# Nanobody design against a bacterial cold-shock protein

Target, a bacterial cold-shock protein: MIGTVKWYNQTKGYGFIAPDGGGADVFVHNSALKAAGLVTLSEGERVSFEIVTSKTGKLEASNLSLPS

Starting nanobody, numbered sequentially along the chain: QVQLVESGGGSVQAGGSLRLSCVASGDISSVFEYGWFRQAPGKEREGVAALIPGYDFPYYADSVKGRFTVSLDNAKNTVYLQMNSLKPEDTALYYCAATANPYPEEMKAEKYGYWGQGTQVTVSA

This is the structural model for those sequences.
Amino acid sequence: MIGTVKWYNQTKGYGFIAPDGGGADVFVHNSALKAAGLVTLSEGERVSFEIVTSKTGKLEASNLSLPS
Amino acid sequence: QVQLVESGGGSVQAGGSLRLSCVASGDISSVFEYGWFRQAPGKEREGVAALIPGYDFPYYADSVKGRFTVSLDNAKNTVYLQMNSLKPEDTALYYCAATANPYPEEMKAEKYGYWGQGTQVTVSA
């Protein structure tokens, strides 16, 4: 799915993505950025992602890439 | 409701170490972030260290980075603050805090809904 970065704080290591189709903002952690070779995200940046369940049972973004 | 109880404060000489403990109880599964804050007399409360349960990505105020380590023992529901190389300017009342809500800023006390009573740390020259 595609979304827009609502905010990401590099010091805290997390942020949120607003999905294009609406619904709840999706949590994204530094671990997902690192797996995609990214250091940070900027507010308003467009990203492709999947929603997975974390170890704590929370929904989070994974498989990040920058759409063409 | 989340209850937080700090312990481990005390007096040490500069260069010394202390470990603070914060036992969390109640609806702890709702906690999104734990934080340590401190307040020196006549100063505003400032963030010291914070972490999110389930992720290995603690973060720190610049003034304590490299000297303090925050950690969580999930089995004991206890947040720790290991304080090394203590300085007189670290003297303050230290608070454990928790929030159920993510926020974009770094360690903003007004974003935290649950607070301990505080434990005093005094560092003498």

All structures and outcomes here come from comparing computed predictions, not from measurements.

## p.Tyr55His and p.Tyr59Gly

Q: What is the expected effect on binding of p.Tyr55His with p.Tyr59Gly in the nanobody's CDR2?

A: Binding is expected to fall sharply, so the starting design remains the baseline. Tyr55 lies against target Phe27 and His29 and hydrogen-bonds to Glu60, while Tyr59 covers target Thr11 and Lys12. The mutant cannot be placed reliably, perhaps because too much aromatic surface is gone.

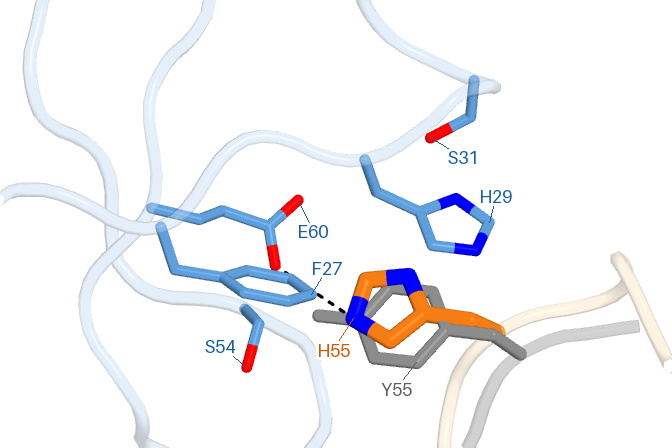
p.Tyr55His near target Phe27, His29 and Glu60, with the old side chain gray, the new one orange and target residues blue. Each close-up shows one of several predicted models, with close polar atoms joined by dashes; the discussion ignores those that don't recur across predictions.

## p.Pro104Phe and p.Glu105Tyr

Q: Were CDR3 to carry p.Pro104Phe and p.Glu105Tyr, how would the binder fare?

A: Likely worse than the baseline, which stays. Pro104 rests on target Trp7 and makes a backbone hydrogen bond to Asn9; Phe104 only grazes target Tyr14. Tyr105 takes over packing on Trp7, but binder Tyr103 and Glu106 lose hydrogen bonds, suggesting that the added bulk unsettles the loop.

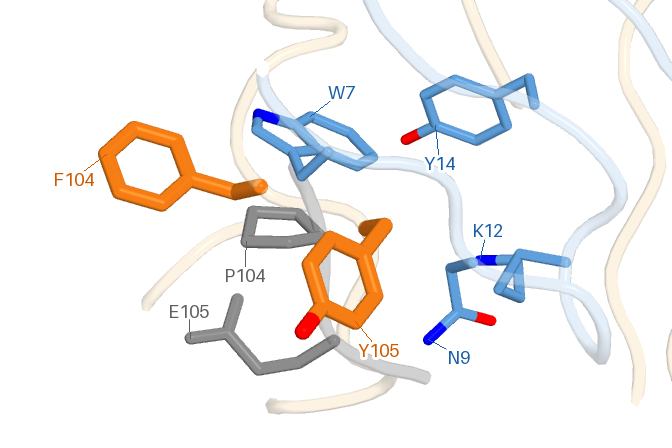
p.Pro104Phe and p.Glu105Tyr near target Trp7, Asn9 and Tyr14, with the old binder laid onto the new pose.

## p.Glu106Asn

Q: Could p.Glu106Asn in CDR3 weaken the interaction?

A: Unlikely; it is predicted to stay similar, and the change is not kept. Asn106 gives up a hydrogen bond to target Thr11 and contact with Lys12, yet still bonds to Asn9 and touches Thr11. The negative charge appears dispensable.

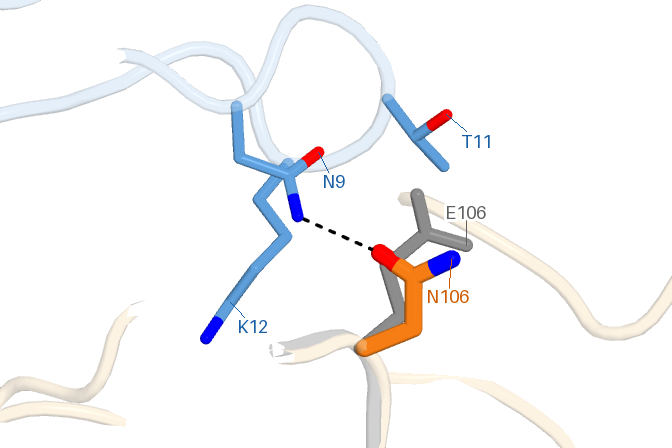
p.Glu106Asn beside target Asn9, Thr11 and Lys12.

## p.Pro104Lys and p.Ala109Pro

Q: How does a mutant with p.Pro104Lys and p.Ala109Pro in CDR3 compare with the baseline?

A: It fares better in the prediction and becomes the baseline. Lys104 preserves the packing on target Trp7 and the backbone bond to Asn9; lysine's long hydrocarbon stem can lie along an aromatic ring. Binder position 109 has no stable target contact before or after, so these contacts leave the gain unexplained.

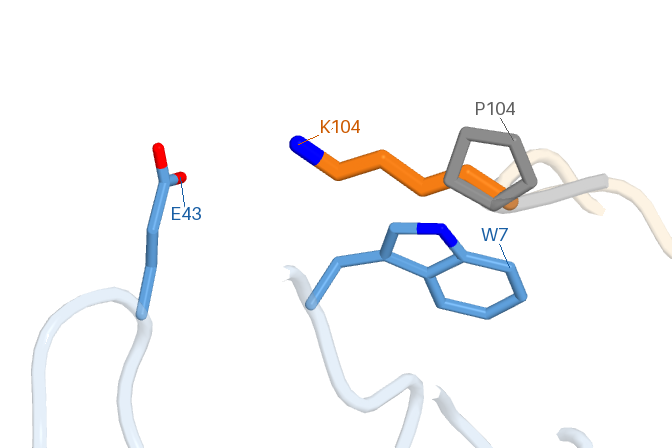
p.Pro104Lys with target Trp7 and Glu43.

## p.Gly54Ala, p.Pro58Thr and p.Glu106Asn

Q: Do p.Gly54Ala and p.Pro58Thr in CDR2, together with p.Glu106Asn, disrupt association?

A: No, predicted association improves, and all three enter the baseline. Where Gly54 only brushes target Thr56, Ala54 makes backbone hydrogen bonds to target Ser54 and Thr56 and leans on Lys58. Binder position 58 still has no steady partner, and Asn106 behaves as before.

Nearby, binder Tyr55 gains target Lys58 but loses His29 and its hydrogen bond to Glu60. Since p.Glu106Asn alone is neutral, the CDR2 changes are the likelier cause, though neither is isolated.

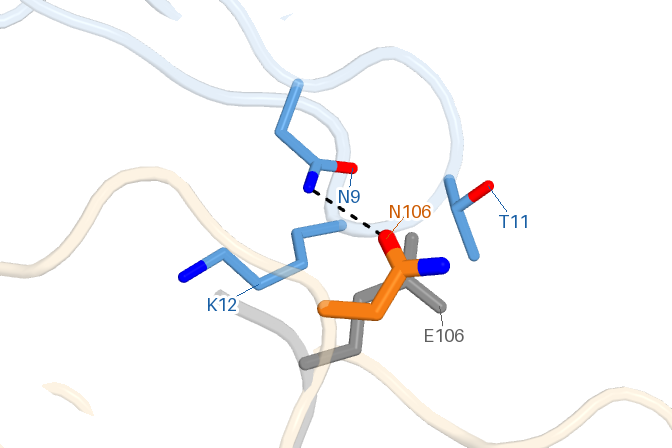
p.Glu106Asn with target Asn9, Thr11 and Lys12.

## p.Pro102Asp and p.Tyr103Asp

Q: Does a mutant with p.Pro102Asp and p.Tyr103Asp in CDR3 lose affinity?

A: Yes, predicted affinity drops greatly, and the baseline stands. Asp102 keeps proline's contact with target Phe16 and adds Trp7, and Asp103 keeps the backbone bond to target Lys12. However, binder Glu33 loses its hydrogen bond to target Tyr14. Stripping water from carboxylates beside an aromatic surface may also be costly.

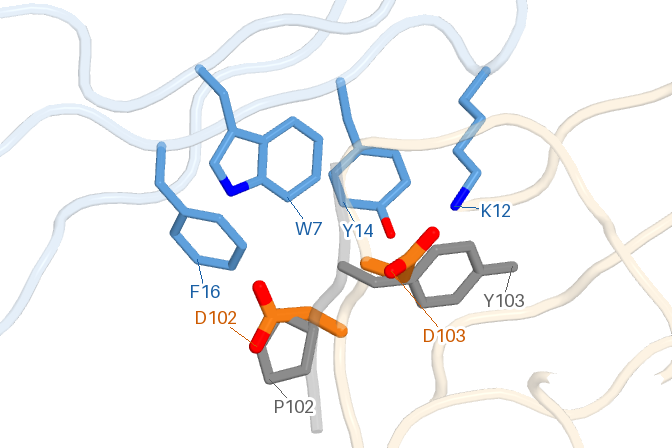
p.Pro102Asp and p.Tyr103Asp among target Trp7, Lys12, Tyr14 and Phe16.

## p.Lys104Gly

Q: In brief, what should p.Lys104Gly do to binding?

A: It is expected to diminish binding severely, so Lys104 stays. In the current baseline, this lysine adds a salt bridge with target Glu43 to its Trp7 and Asn9 contacts. With glycine, no dependable complex emerges. Because proline manages here without a charge, lost packing or extra loop flexibility probably contributes.

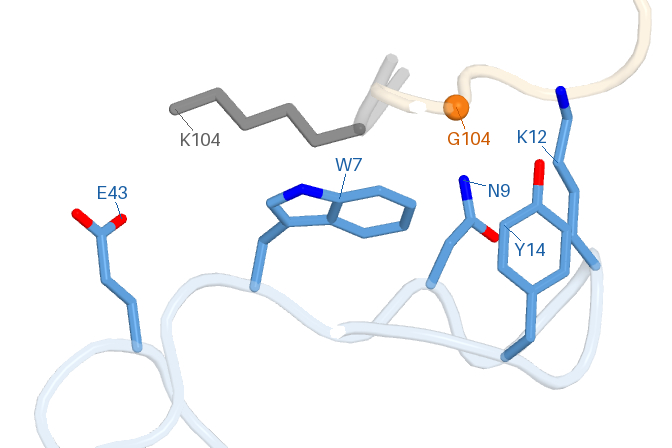
p.Lys104Gly near target Trp7, Asn9 and Glu43.

## p.Ile52Val

Q: If CDR2 carried p.Ile52Val, how would the binder fare?

A: Likely on par with the baseline, which is retained. Ile52 touches target Tyr14 and Phe27, whereas the shorter valine reaches only Tyr14. That remaining hydrophobic contact seems sufficient.

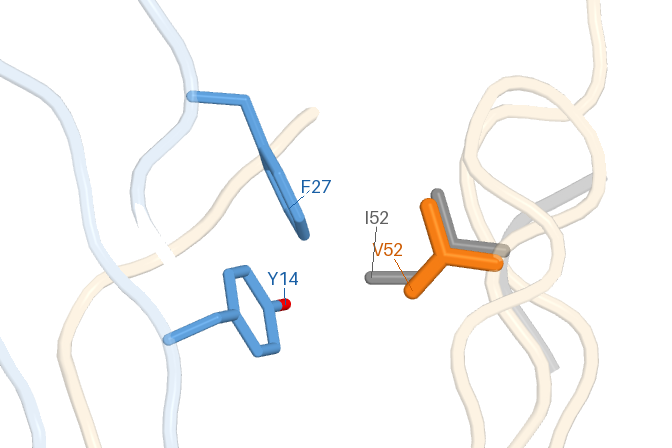
p.Ile52Val beside target Tyr14 and Phe27.

## p.Tyr59Asp

Q: Could p.Tyr59Asp weaken the interaction?

A: Yes, a large weakening is predicted, and the change is dropped. Tyr59 lies against target Lys12 and Tyr14, while aspartate scarcely reaches Thr11 and Lys12. Binder Tyr55 and Phe57 gain contacts, but apparently neither these nor a negative charge near lysine can replace the ring's packing.

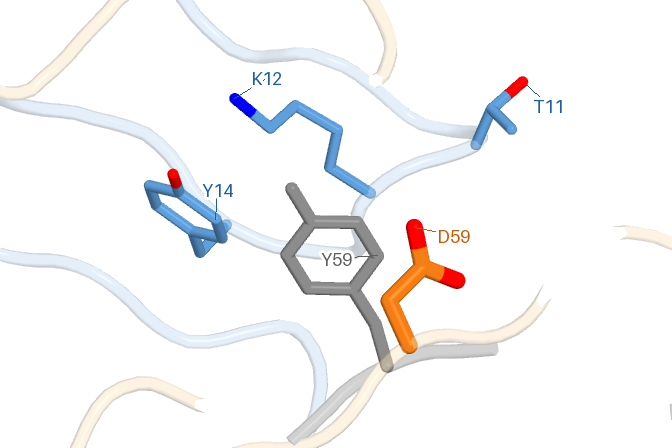
p.Tyr59Asp with target Thr11, Lys12 and Tyr14.

## p.Tyr55Leu, p.Phe57Gln and p.Tyr103Phe

Q: How does the combination of p.Tyr55Leu, p.Phe57Gln and p.Tyr103Phe fare?

A: Far worse in the prediction, leaving the baseline unchanged. Phe57 in CDR2 normally nestles among target Gly13, Tyr14, Phe27 and His29, and Tyr55 meets target Phe27, Lys58 and Glu60. The mutant's placement is uncertain. Binder Tyr103 bonds through its backbone, so the lost CDR2 rings are the likelier cause.

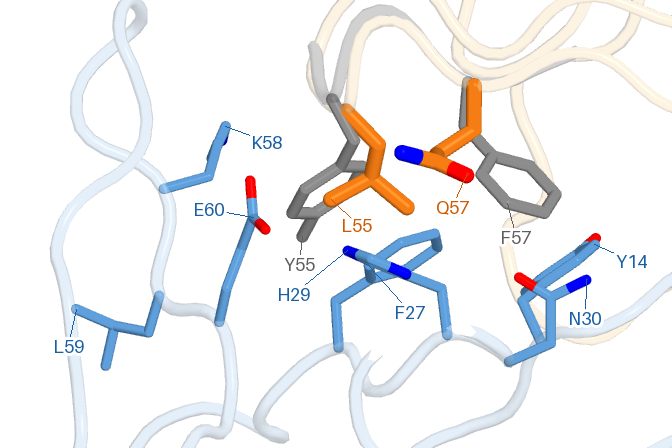
p.Tyr55Leu and p.Phe57Gln, laid onto the earlier pose, near target Tyr14, Phe27, His29 and Glu60.

## p.Phe32Tyr, p.Ala54Gly and p.Phe57Ala

Q: Is association disrupted by p.Phe32Tyr, p.Ala54Gly and p.Phe57Ala?

A: Yes, modelled association suffers heavily, and none is kept. In CDR1, Tyr32 sits on target Tyr14 and Phe16 just as phenylalanine does. But Gly54 loses target Ser54 and Lys58, and Ala57 merely skims target His29. Thinner CDR2 packing plausibly explains the loss.

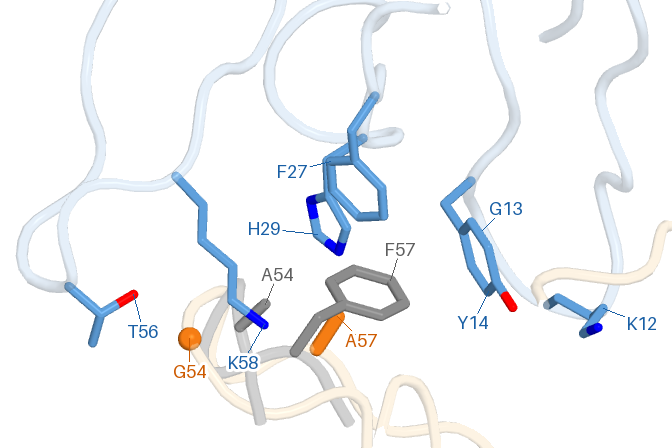
p.Phe57Ala and p.Ala54Gly with target Tyr14, Phe27, His29, Thr56 and Lys58.

## p.Ile52Leu

Q: Does the p.Ile52Leu mutant lose affinity?

A: No, it gains predicted affinity and becomes the baseline. Leucine touches the same target residues, Tyr14 and Phe27, so the contacts alone do not explain the gain. Moving the side chain's branch farther from the backbone may give a closer fit against these rings.

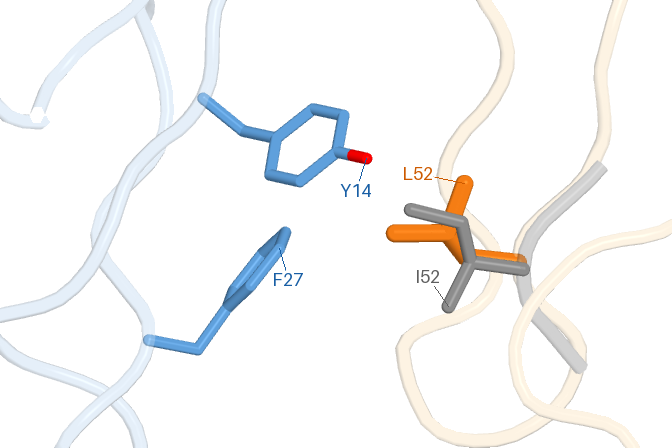
p.Ile52Leu beside target Tyr14 and Phe27.

## p.Glu33Ile and p.Tyr55Met

Q: What effect on binding should we expect from p.Glu33Ile with p.Tyr55Met?

A: A steep decline is expected, so the baseline holds. Isoleucine cannot supply the side-chain hydrogen bonding of CDR1's Glu33, whose partner is target Tyr14, and methionine lacks the flat ring that Tyr55 offers target Phe27. No trustworthy bound arrangement is found, and either change could be responsible.

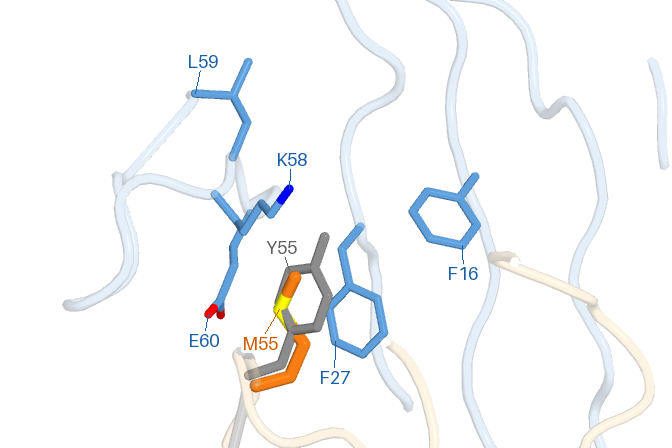
p.Tyr55Met, laid onto the earlier pose, near target Phe27, Lys58 and Glu60.

## p.Phe57Leu and p.Glu105Thr

Q: Were the binder to carry p.Phe57Leu and p.Glu105Thr, how would it fare?

A: Likely far worse, and both are discarded. The mutant has no convincing docked position. Leucine may fill Phe57's aromatic niche poorly, or branched threonine may distort the backbone through which Glu105 bonds to target Lys12.

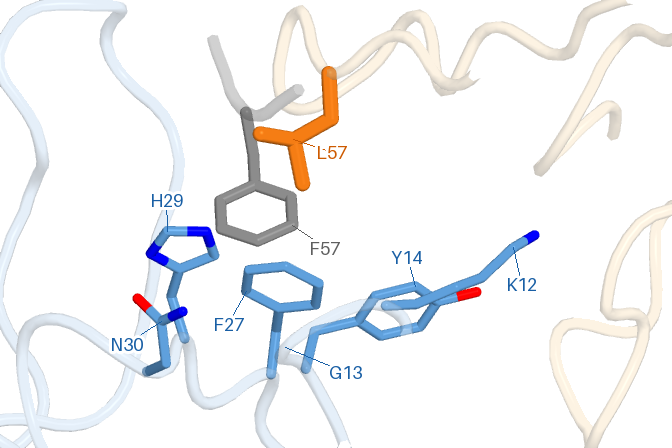
p.Phe57Leu among target Gly13, Tyr14, Phe27 and His29.

## p.Tyr55Lys, p.Tyr103Asn and p.Lys104Tyr

Q: Could p.Tyr55Lys, p.Tyr103Asn and p.Lys104Tyr weaken the interaction?

A: Yes, it is predicted to weaken greatly, so the baseline remains. The new contacts are too uncertain to read. Lys55 would bring a positive charge near target Lys58, and Tyr104 cannot form the salt bridge to target Glu43. Whether Asn103 keeps the backbone bond to target Lys12 is unknown.

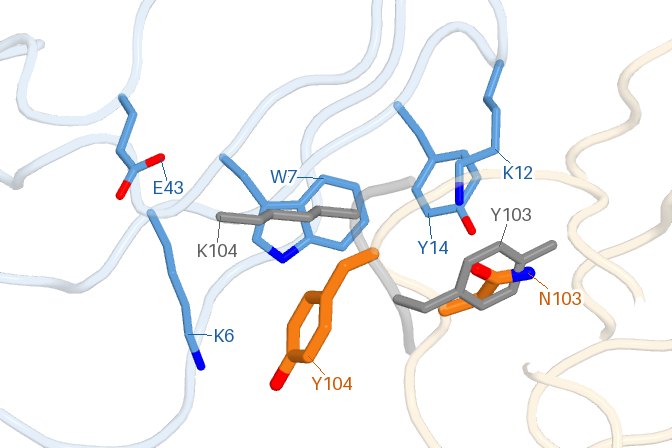
p.Lys104Tyr and p.Tyr103Asn, laid onto the earlier pose, near target Trp7, Lys12 and Glu43.

## p.Phe57Met, p.Tyr103Trp and p.Asn106Tyr

Q: How does a mutant with p.Phe57Met, p.Tyr103Trp and p.Asn106Tyr compare with the baseline?

A: It is predicted to fare far worse and is set aside. Trp103 keeps the backbone bond to target Lys12, but Met57 loses target Gly13, and Tyr106 loses the hydrogen bond to target Asn9. Binder Ala54 and Tyr55 also release target Ser54 and Glu60, respectively. These scattered losses may add up.

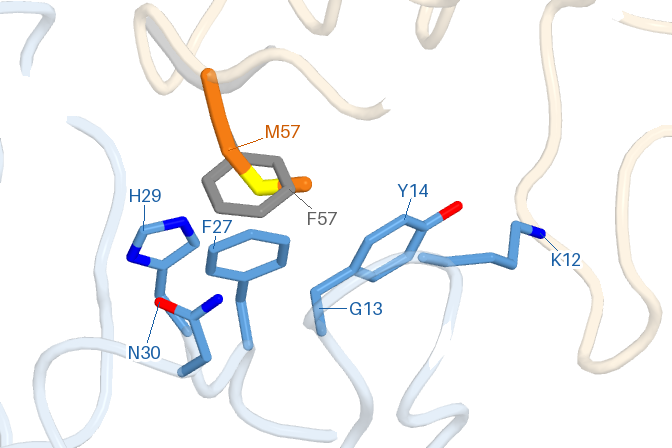
p.Phe57Met among target Gly13, Tyr14, Phe27 and His29.

## What this target wants from a binder

The best design overall: QVQLVESGGGSVQAGGSLRLSCVASGDISSVFEYGWFRQAPGKEREGVAALLPAYDFTYYADSVKGRFTVSLDNAKNTVYLQMNSLKPEDTALYYCAATANPYKENMKPEKYGYWGQGTQVTVSA

It carries p.Ile52Leu, p.Gly54Ala, p.Pro58Thr, p.Pro104Lys, p.Glu106Asn and p.Ala109Pro. It is predicted to fare far better than the starting nanobody, with a confidently modelled interface.

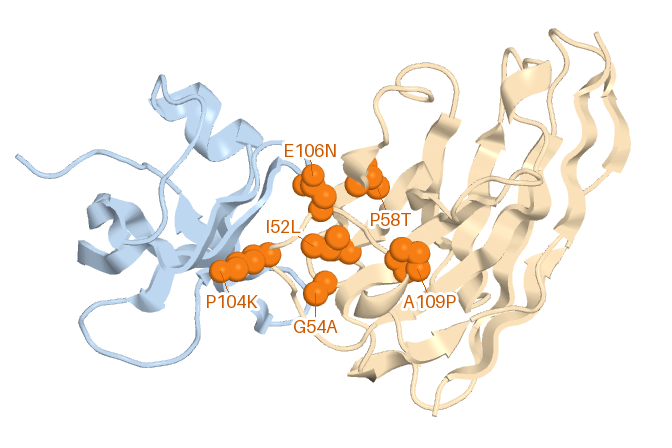
The final complex, with the target pale blue, the binder pale orange and side chains that differ from the start as orange spheres.

The predictions favor hydrophobic cover for target Tyr14, Phe16 and Phe27, supplied by binder Phe32, Leu52, Tyr55, Phe57, Tyr59 and Pro102. Single changes support leucine over isoleucine or valine at 52, and tyrosine over aspartate at 59. Every mutant replacing Tyr55 or Phe57 fares far worse, although each also carries other changes.

Around that patch, they favor binder Lys104, which reaches target Trp7 and Glu43, and accept either asparagine or glutamate at 106 to bond with target Asn9. The best design also keeps Glu33's hydrogen bond to target Tyr14, along with backbone bonds from binder Ala54, Tyr103 and Glu105.

They disfavor removing the binder's CDR2 aromatic rings, placing glycine at 104, pairing aspartates at 102 and 103, and crowding aromatic rings into both 104 and 105.